Fitting a small helical binder to a bacterial dehydratase

How do you cover an oily patch of protein that has polar groups scattered through it? Nonpolar side chains gain from being hidden from water, but any charge or backbone group buried with them needs a new partner. That is the problem posed by this site on 3-hydroxyacyl-[acyl-carrier-protein] dehydratase from Acidobacteriota, an enzyme of fatty acid synthesis.

Here is the target: MTSRIPNPLTQEQIKALIPHRDPFLLVDKILDFEPGQWIRGYRVIQPSDPIFKGHFPGRAIYPGVLIVEAMAQTGGCLLMQEIDDPQSKVIYFMSLDAIKFRKPVNPGDELVMEVKVLSFKSRTSKMRGEAFVGGIKVAEAEFVSMLQPLPGGGV

And here is the starting binder, 83 residues long: GFFDAEAALFFFRKLRSGKFTEEDFEELKELAQEALEEMKERGLDDEVYEEFKSEVEEAAKDENAPYQLFAVYINMQDFLMYQ

The binder's first helix lies against the target's Phe24, Val65, Glu69 and Phe93. Its third reaches a loop around target Phe56, and its fourth runs from target Ile51 toward Phe101. Every structure and every effect on binding here comes from computation, not experiment. Each mutant is built on the best design so far and compared with it.

We begin with M81E. Binder Met81, on the fourth helix, rests against target Phe101. If this swap is tested, it should come out level with the starting design, which we keep. The glutamate finds no lasting partner, so the methionine's contact seems to contribute little.

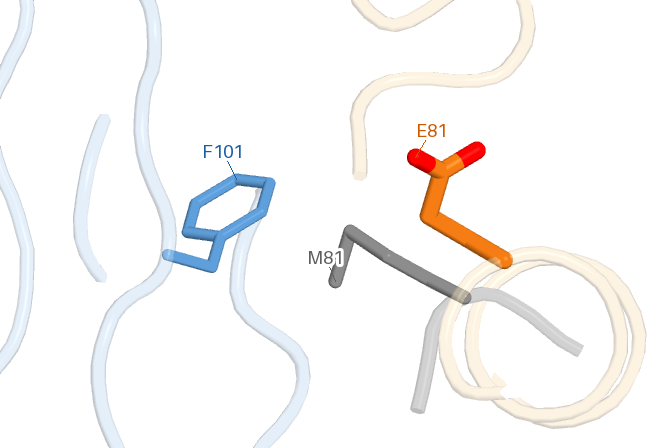
M81E near target Phe101, with the old side chain gray, the new one orange and target residues blue, as in all the close-ups. In every panel, a dashed line is a polar contact in that particular model; the text goes by what most predictions agree on, which may be fewer bonds.

Next is R16A, on the first helix, where binder Arg16 lies against target His20 and Phe24. Predicted affinity goes up, and we carry the swap forward. Alanine gives up His20 but still meets Phe24. A long, charged side chain probably costs more to confine beside that ring than it returns.

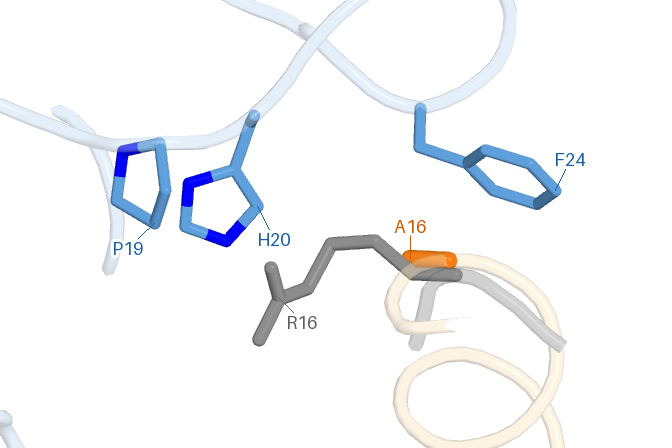
R16A with target Pro19, His20 and Phe24.

Now take A5I+E51S. Binder Ala5 only grazes target Val65, Leu96 and Ile99, while binder Glu51, on the third helix, leans on target Phe56 and Pro57. The computed effect on binding is an improvement, so both swaps stay. Isoleucine settles against all the residues that alanine grazed and reaches Phe101 too. Serine retains Phe56, while binder Glu6 slips off target Leu96. Filling a nonpolar hollow is an appealing explanation, but removing the charge could also matter.

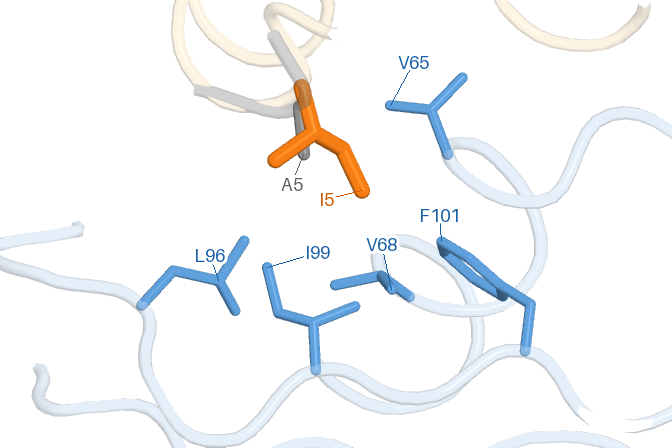
A5I with target Val65, Val68, Leu96, Ile99 and Phe101.

In F12I+F79W, binder Phe12 starts out nestled among target Phe24, Leu26, Leu66 and Glu69, and binder Phe79 touches target Arg59. What happens to predicted binding is that it falls steeply, and we discard the pair. The model cannot place this mutant reliably. Isoleucine may leave the pocket underfilled, or tryptophan may crowd its neighbours.

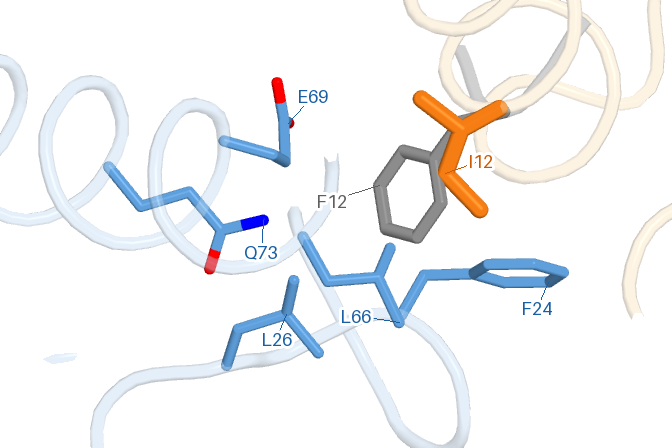
F12I with target Phe24, Leu26, Leu66, Glu69 and Gln73.

Consider E55K+D78A. Binder Glu55 brushes target Lys53 and Gly54. Binder Asp78 sits against target Pro63 and hydrogen bonds to the backbone of Gly64. Put to the test, this mutant should roughly match the best design so far, so neither swap is taken up here. Lysine leans on Gly54, and alanine trades the hydrogen bond for contact with target Ile61 while keeping Pro63. Other contacts come and go. Both swaps could be neutral, or they could cancel.

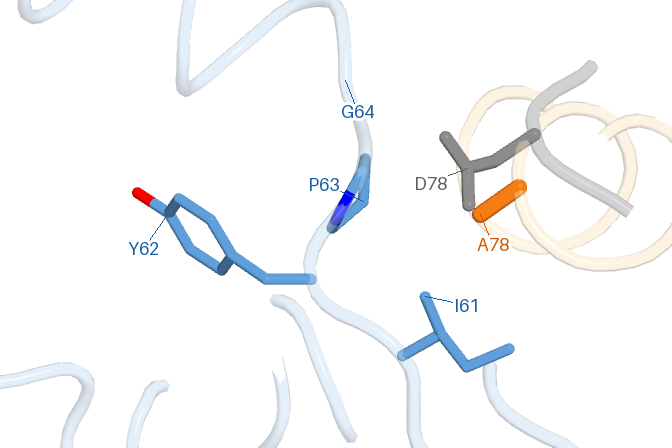
D78A with target Ile61, Tyr62, Pro63 and Gly64.

With R13I+Y67D we change two helices. Binder Arg13 forms a salt bridge with target Glu69 and lies against Phe93, while binder Tyr67 covers target Pro23, Phe24, Pro50 and Ile51. Predicted affinity drops sharply, and the pair is dropped. No trustworthy bound structure emerges. Isoleucine cannot partner Glu69, and aspartate would put a charge on a nonpolar patch, so either could be responsible.

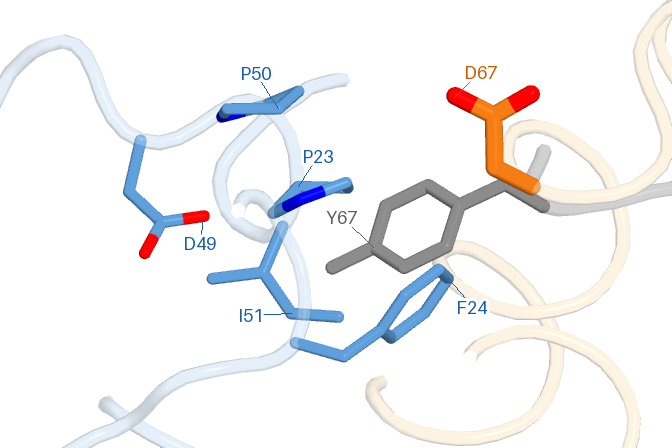
Y67D with target Pro23, Phe24, Asp49, Pro50 and Ile51.

L15V removes a single carbon from binder Leu15, which touches target Phe24. The modelled effect on binding is a large loss, so leucine stays. Yet valine still touches Phe24, and new contacts even appear elsewhere, so the contacts do not explain this. Perhaps valine, branched close to the backbone, suits the helix less well.

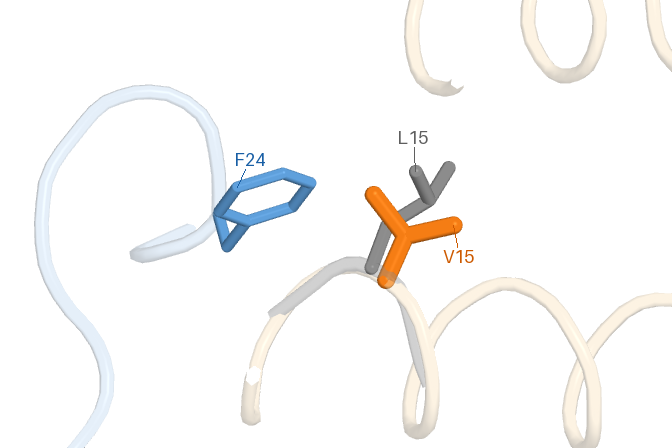
L15V beside target Phe24.

R13H returns to the binder arginine that pairs with target Glu69 and rests on Phe93. Here predicted binding goes up, and histidine is carried forward. It hydrogen bonds to Glu69 and keeps the Phe93 contact, so a salt bridge is apparently not required. A compact ring may serve both neighbours with less flexibility to lose.

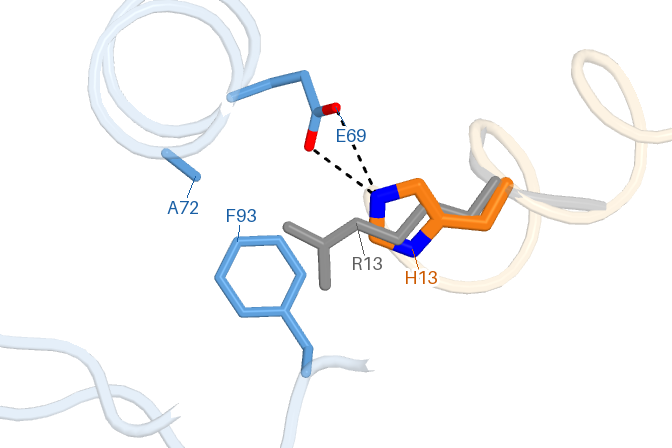
R13H with target Glu69, Ala72 and Phe93.

Now F12W+Y82M. Binder Phe12 occupies its pocket by target Phe24 and Leu66, and binder Tyr82, near the chain's end, skims target Ile61, Phe101, Lys103 and Pro104. If tested, this mutant should come out behind the best design so far, and we leave it. Tryptophan keeps the pocket contacts and adds a hydrogen bond to Glu69, but methionine holds nothing steadily, and binder Ile74 loses target Ile51. The larger ring may shift the binder, or the tyrosine may be missed.

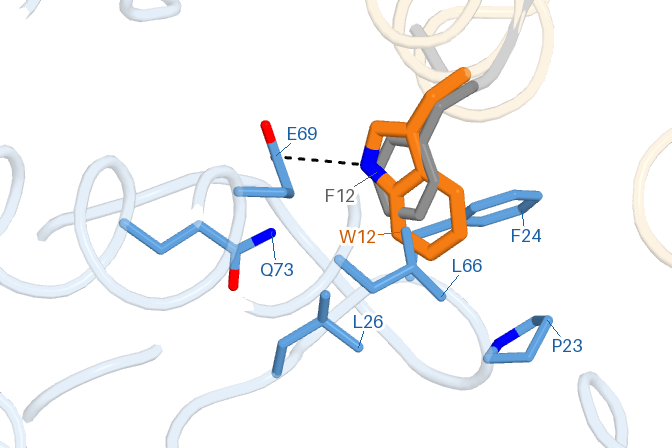
F12W with target Pro23, Phe24, Leu26, Leu66, Glu69 and Gln73.

In E55R, the starting point is binder Glu55, now just brushing target Lys53. Predicted affinity goes down, so glutamate stays. Arginine hydrogen bonds to the Lys53 backbone and to target His55, and lies along Gly54 and His55. Meanwhile binder Ser51 loses target Phe56, and binder Phe70 loses target Ile51. The new bonds may come at the expense of nonpolar contact, and a positive charge near Lys53 may be unwelcome.

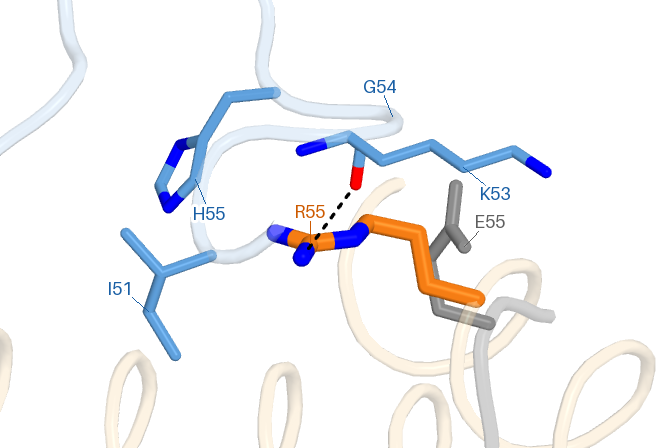
E55R with target Ile51, Lys53, Gly54 and His55.

A8I+S51W enlarges two small binder residues: Ala8, against target Val65, and Ser51, beside target Phe56. The computed effect is far weaker binding, and neither swap is kept. The mutant has no dependable placement on the target. A clash is plausible at either site, though we cannot say which.

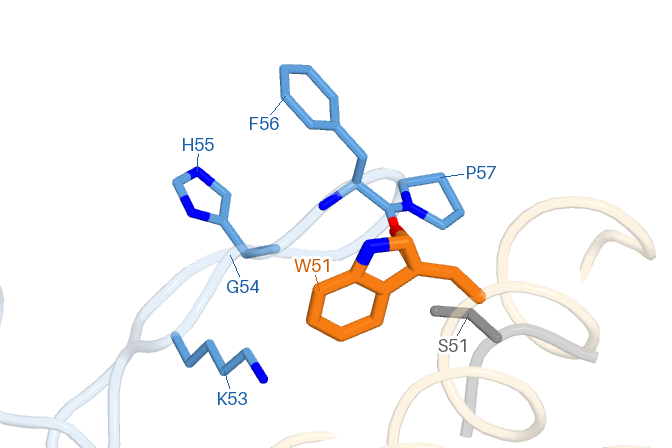
S51W with target Lys53, Gly54, His55, Phe56 and Pro57.

F12E changes only binder Phe12, the ring among target Phe24, Leu26, Leu66 and Glu69. What happens to predicted binding is that it collapses, and phenylalanine stays. The model finds no convincing way to seat the binder. Glutamate would bury a negative charge among oily side chains and next to another acid, which probably explains the size of the loss.

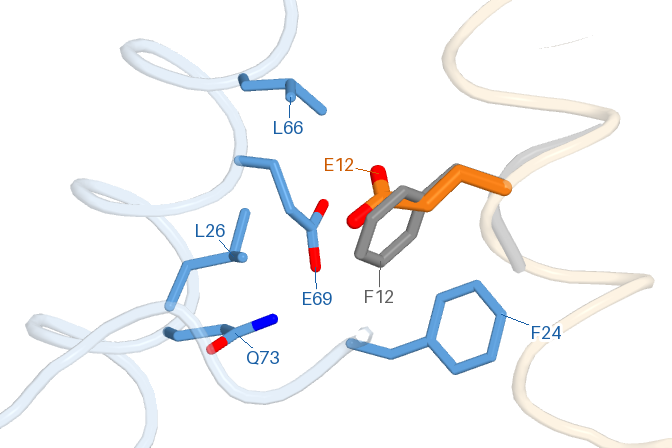
F12E overlaid on the earlier design's pose, with target Phe24, Leu26, Leu66, Glu69 and Gln73.

Now we take D78A alone, replacing the binder aspartate that touches target Pro63 and bonds to the Gly64 backbone. On testing, it should come out ahead, and it joins the design. Alanine fits against target Ile61 and Pro63, binder Tyr82 gains firmer contact with Ile61 and Phe101, and binder Glu6 regains target Leu96. The hydrogen bond probably did not repay the cost of burying a charge. E55K may have masked this gain earlier, although that design also still had Arg13.

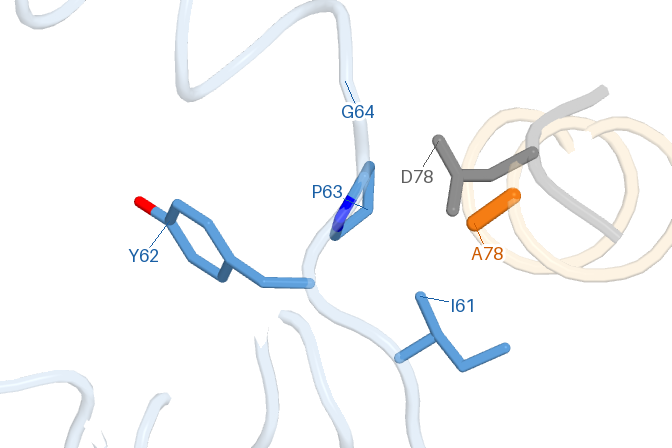
D78A with target Ile61, Tyr62, Pro63 and Gly64.

In F79Y+Y82W, binder Phe79 by now has no regular partner on the target, while binder Tyr82 lies against target Ile61, Phe101, Lys103 and Pro104. Predicted affinity rises, and we keep both swaps. Tyr79 also stays clear of the target. Trp82 retains the tyrosine's contacts and adds Arg102, and the binder's third helix gains contacts with target His55, Phe56 and Pro57. The broader ring is a plausible cause, but neither swap is tried alone.

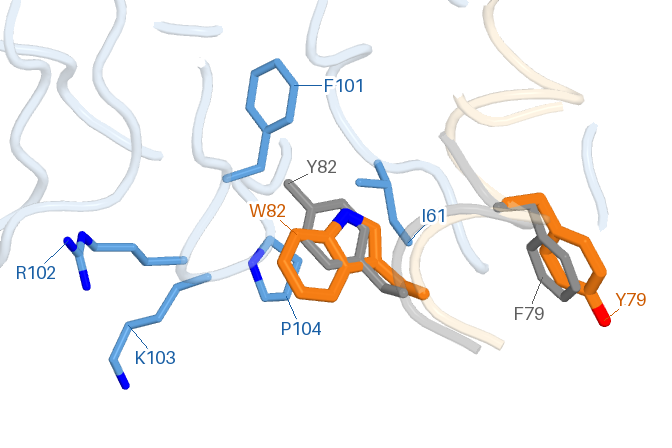
Y82W and F79Y, with target Ile61, Phe101, Arg102, Lys103 and Pro104.

Next comes F12I+N75H. Binder Phe12 fills its pocket as before, and binder Asn75 hydrogen bonds to the backbone of target Ile51 and touches Phe56. The modelled effect is reduced binding, so we pass over this pair. Isoleucine reaches only Glu69, losing Phe24, Leu26 and Leu66. Histidine keeps the backbone bond and meets target Phe52 and His55, while the third helix loses its hold on Pro57. The emptied pocket is the likely culprit, though histidine may share the blame.

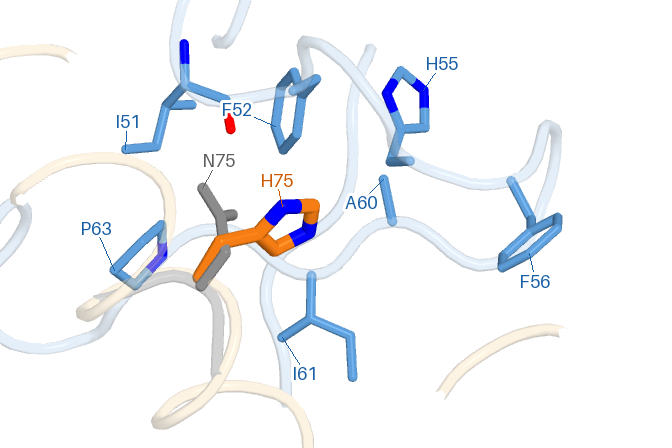
N75H with target Ile51, Phe52, His55, Phe56, Ala60, Ile61 and Pro63.

S17R changes binder Ser17, a first-helix residue with no lasting target contact. Predicted binding stays about where it is, and serine remains. Arginine reaches the backbone of target Ile91 and lies against Tyr92, but the third helix loses contact with target Pro57 and a bond to the His55 backbone. The gains and losses may simply balance.

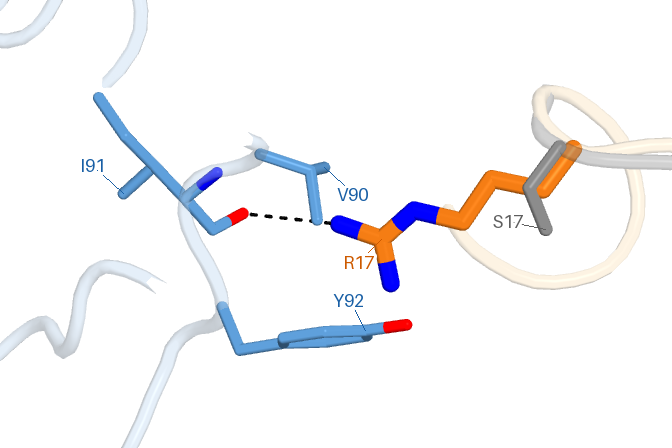
S17R with target Val90, Ile91 and Tyr92.

The best design overall carries A5I+R13H+R16A+E51S+D78A+F79Y+Y82W. It is predicted to bind far better than the starting design, with a confidently modelled interface.

Its sequence is: GFFDIEAALFFFHKLASGKFTEEDFEELKELAQEALEEMKERGLDDEVYESFKSEVEEAAKDENAPYQLFAVYINMQAYLMWQ

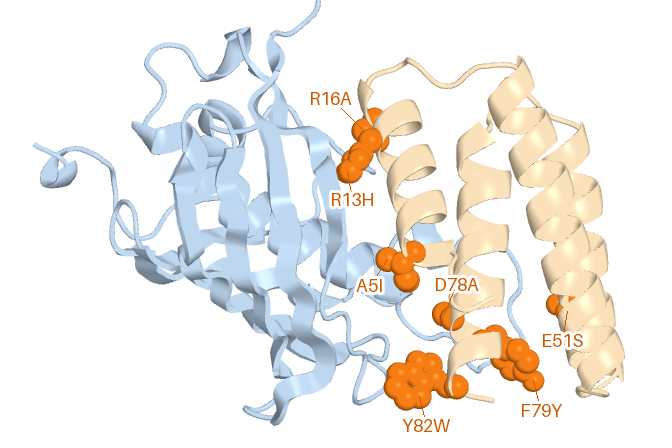
The whole final complex, with the target pale blue, the binder pale orange and the side chains that differ from the start as orange spheres.

So what does this target want? On the binder's first helix, the predictions favor Phe12 in the pocket formed by target Phe24, Leu26, Leu66 and Glu69; every mutant that replaces it fares worse, though only glutamate is tried alone. They favor leucine over valine at binder position 15, alanine over arginine at 16, and histidine at 13, where it serves both target Glu69 and Phe93. Binder Ile5, adopted as part of a pair, covers the nonpolar surface around target Ile99.

On the fourth helix, the predictions favor a small nonpolar residue at binder position 78, against target Ile61 and Pro63, and probably a broad aromatic ring at 82, along target Phe101 to Pro104. Binder Tyr67, Ile74 and Asn75 supply nonpolar cover and a backbone hydrogen bond around target Pro50 and Ile51, though their separate worth is untested. Binder positions 17 and 81 tolerate the charged residues tried.

The things to avoid, by these predictions, are charge in the binder's position 12 pocket, arginine at 55, and added bulk at 8 and 51 together. Extra hydrogen bonds alone do not bring a predicted gain. What the predictions favor is a close nonpolar fit, with polar groups placed where they leave that fit undisturbed.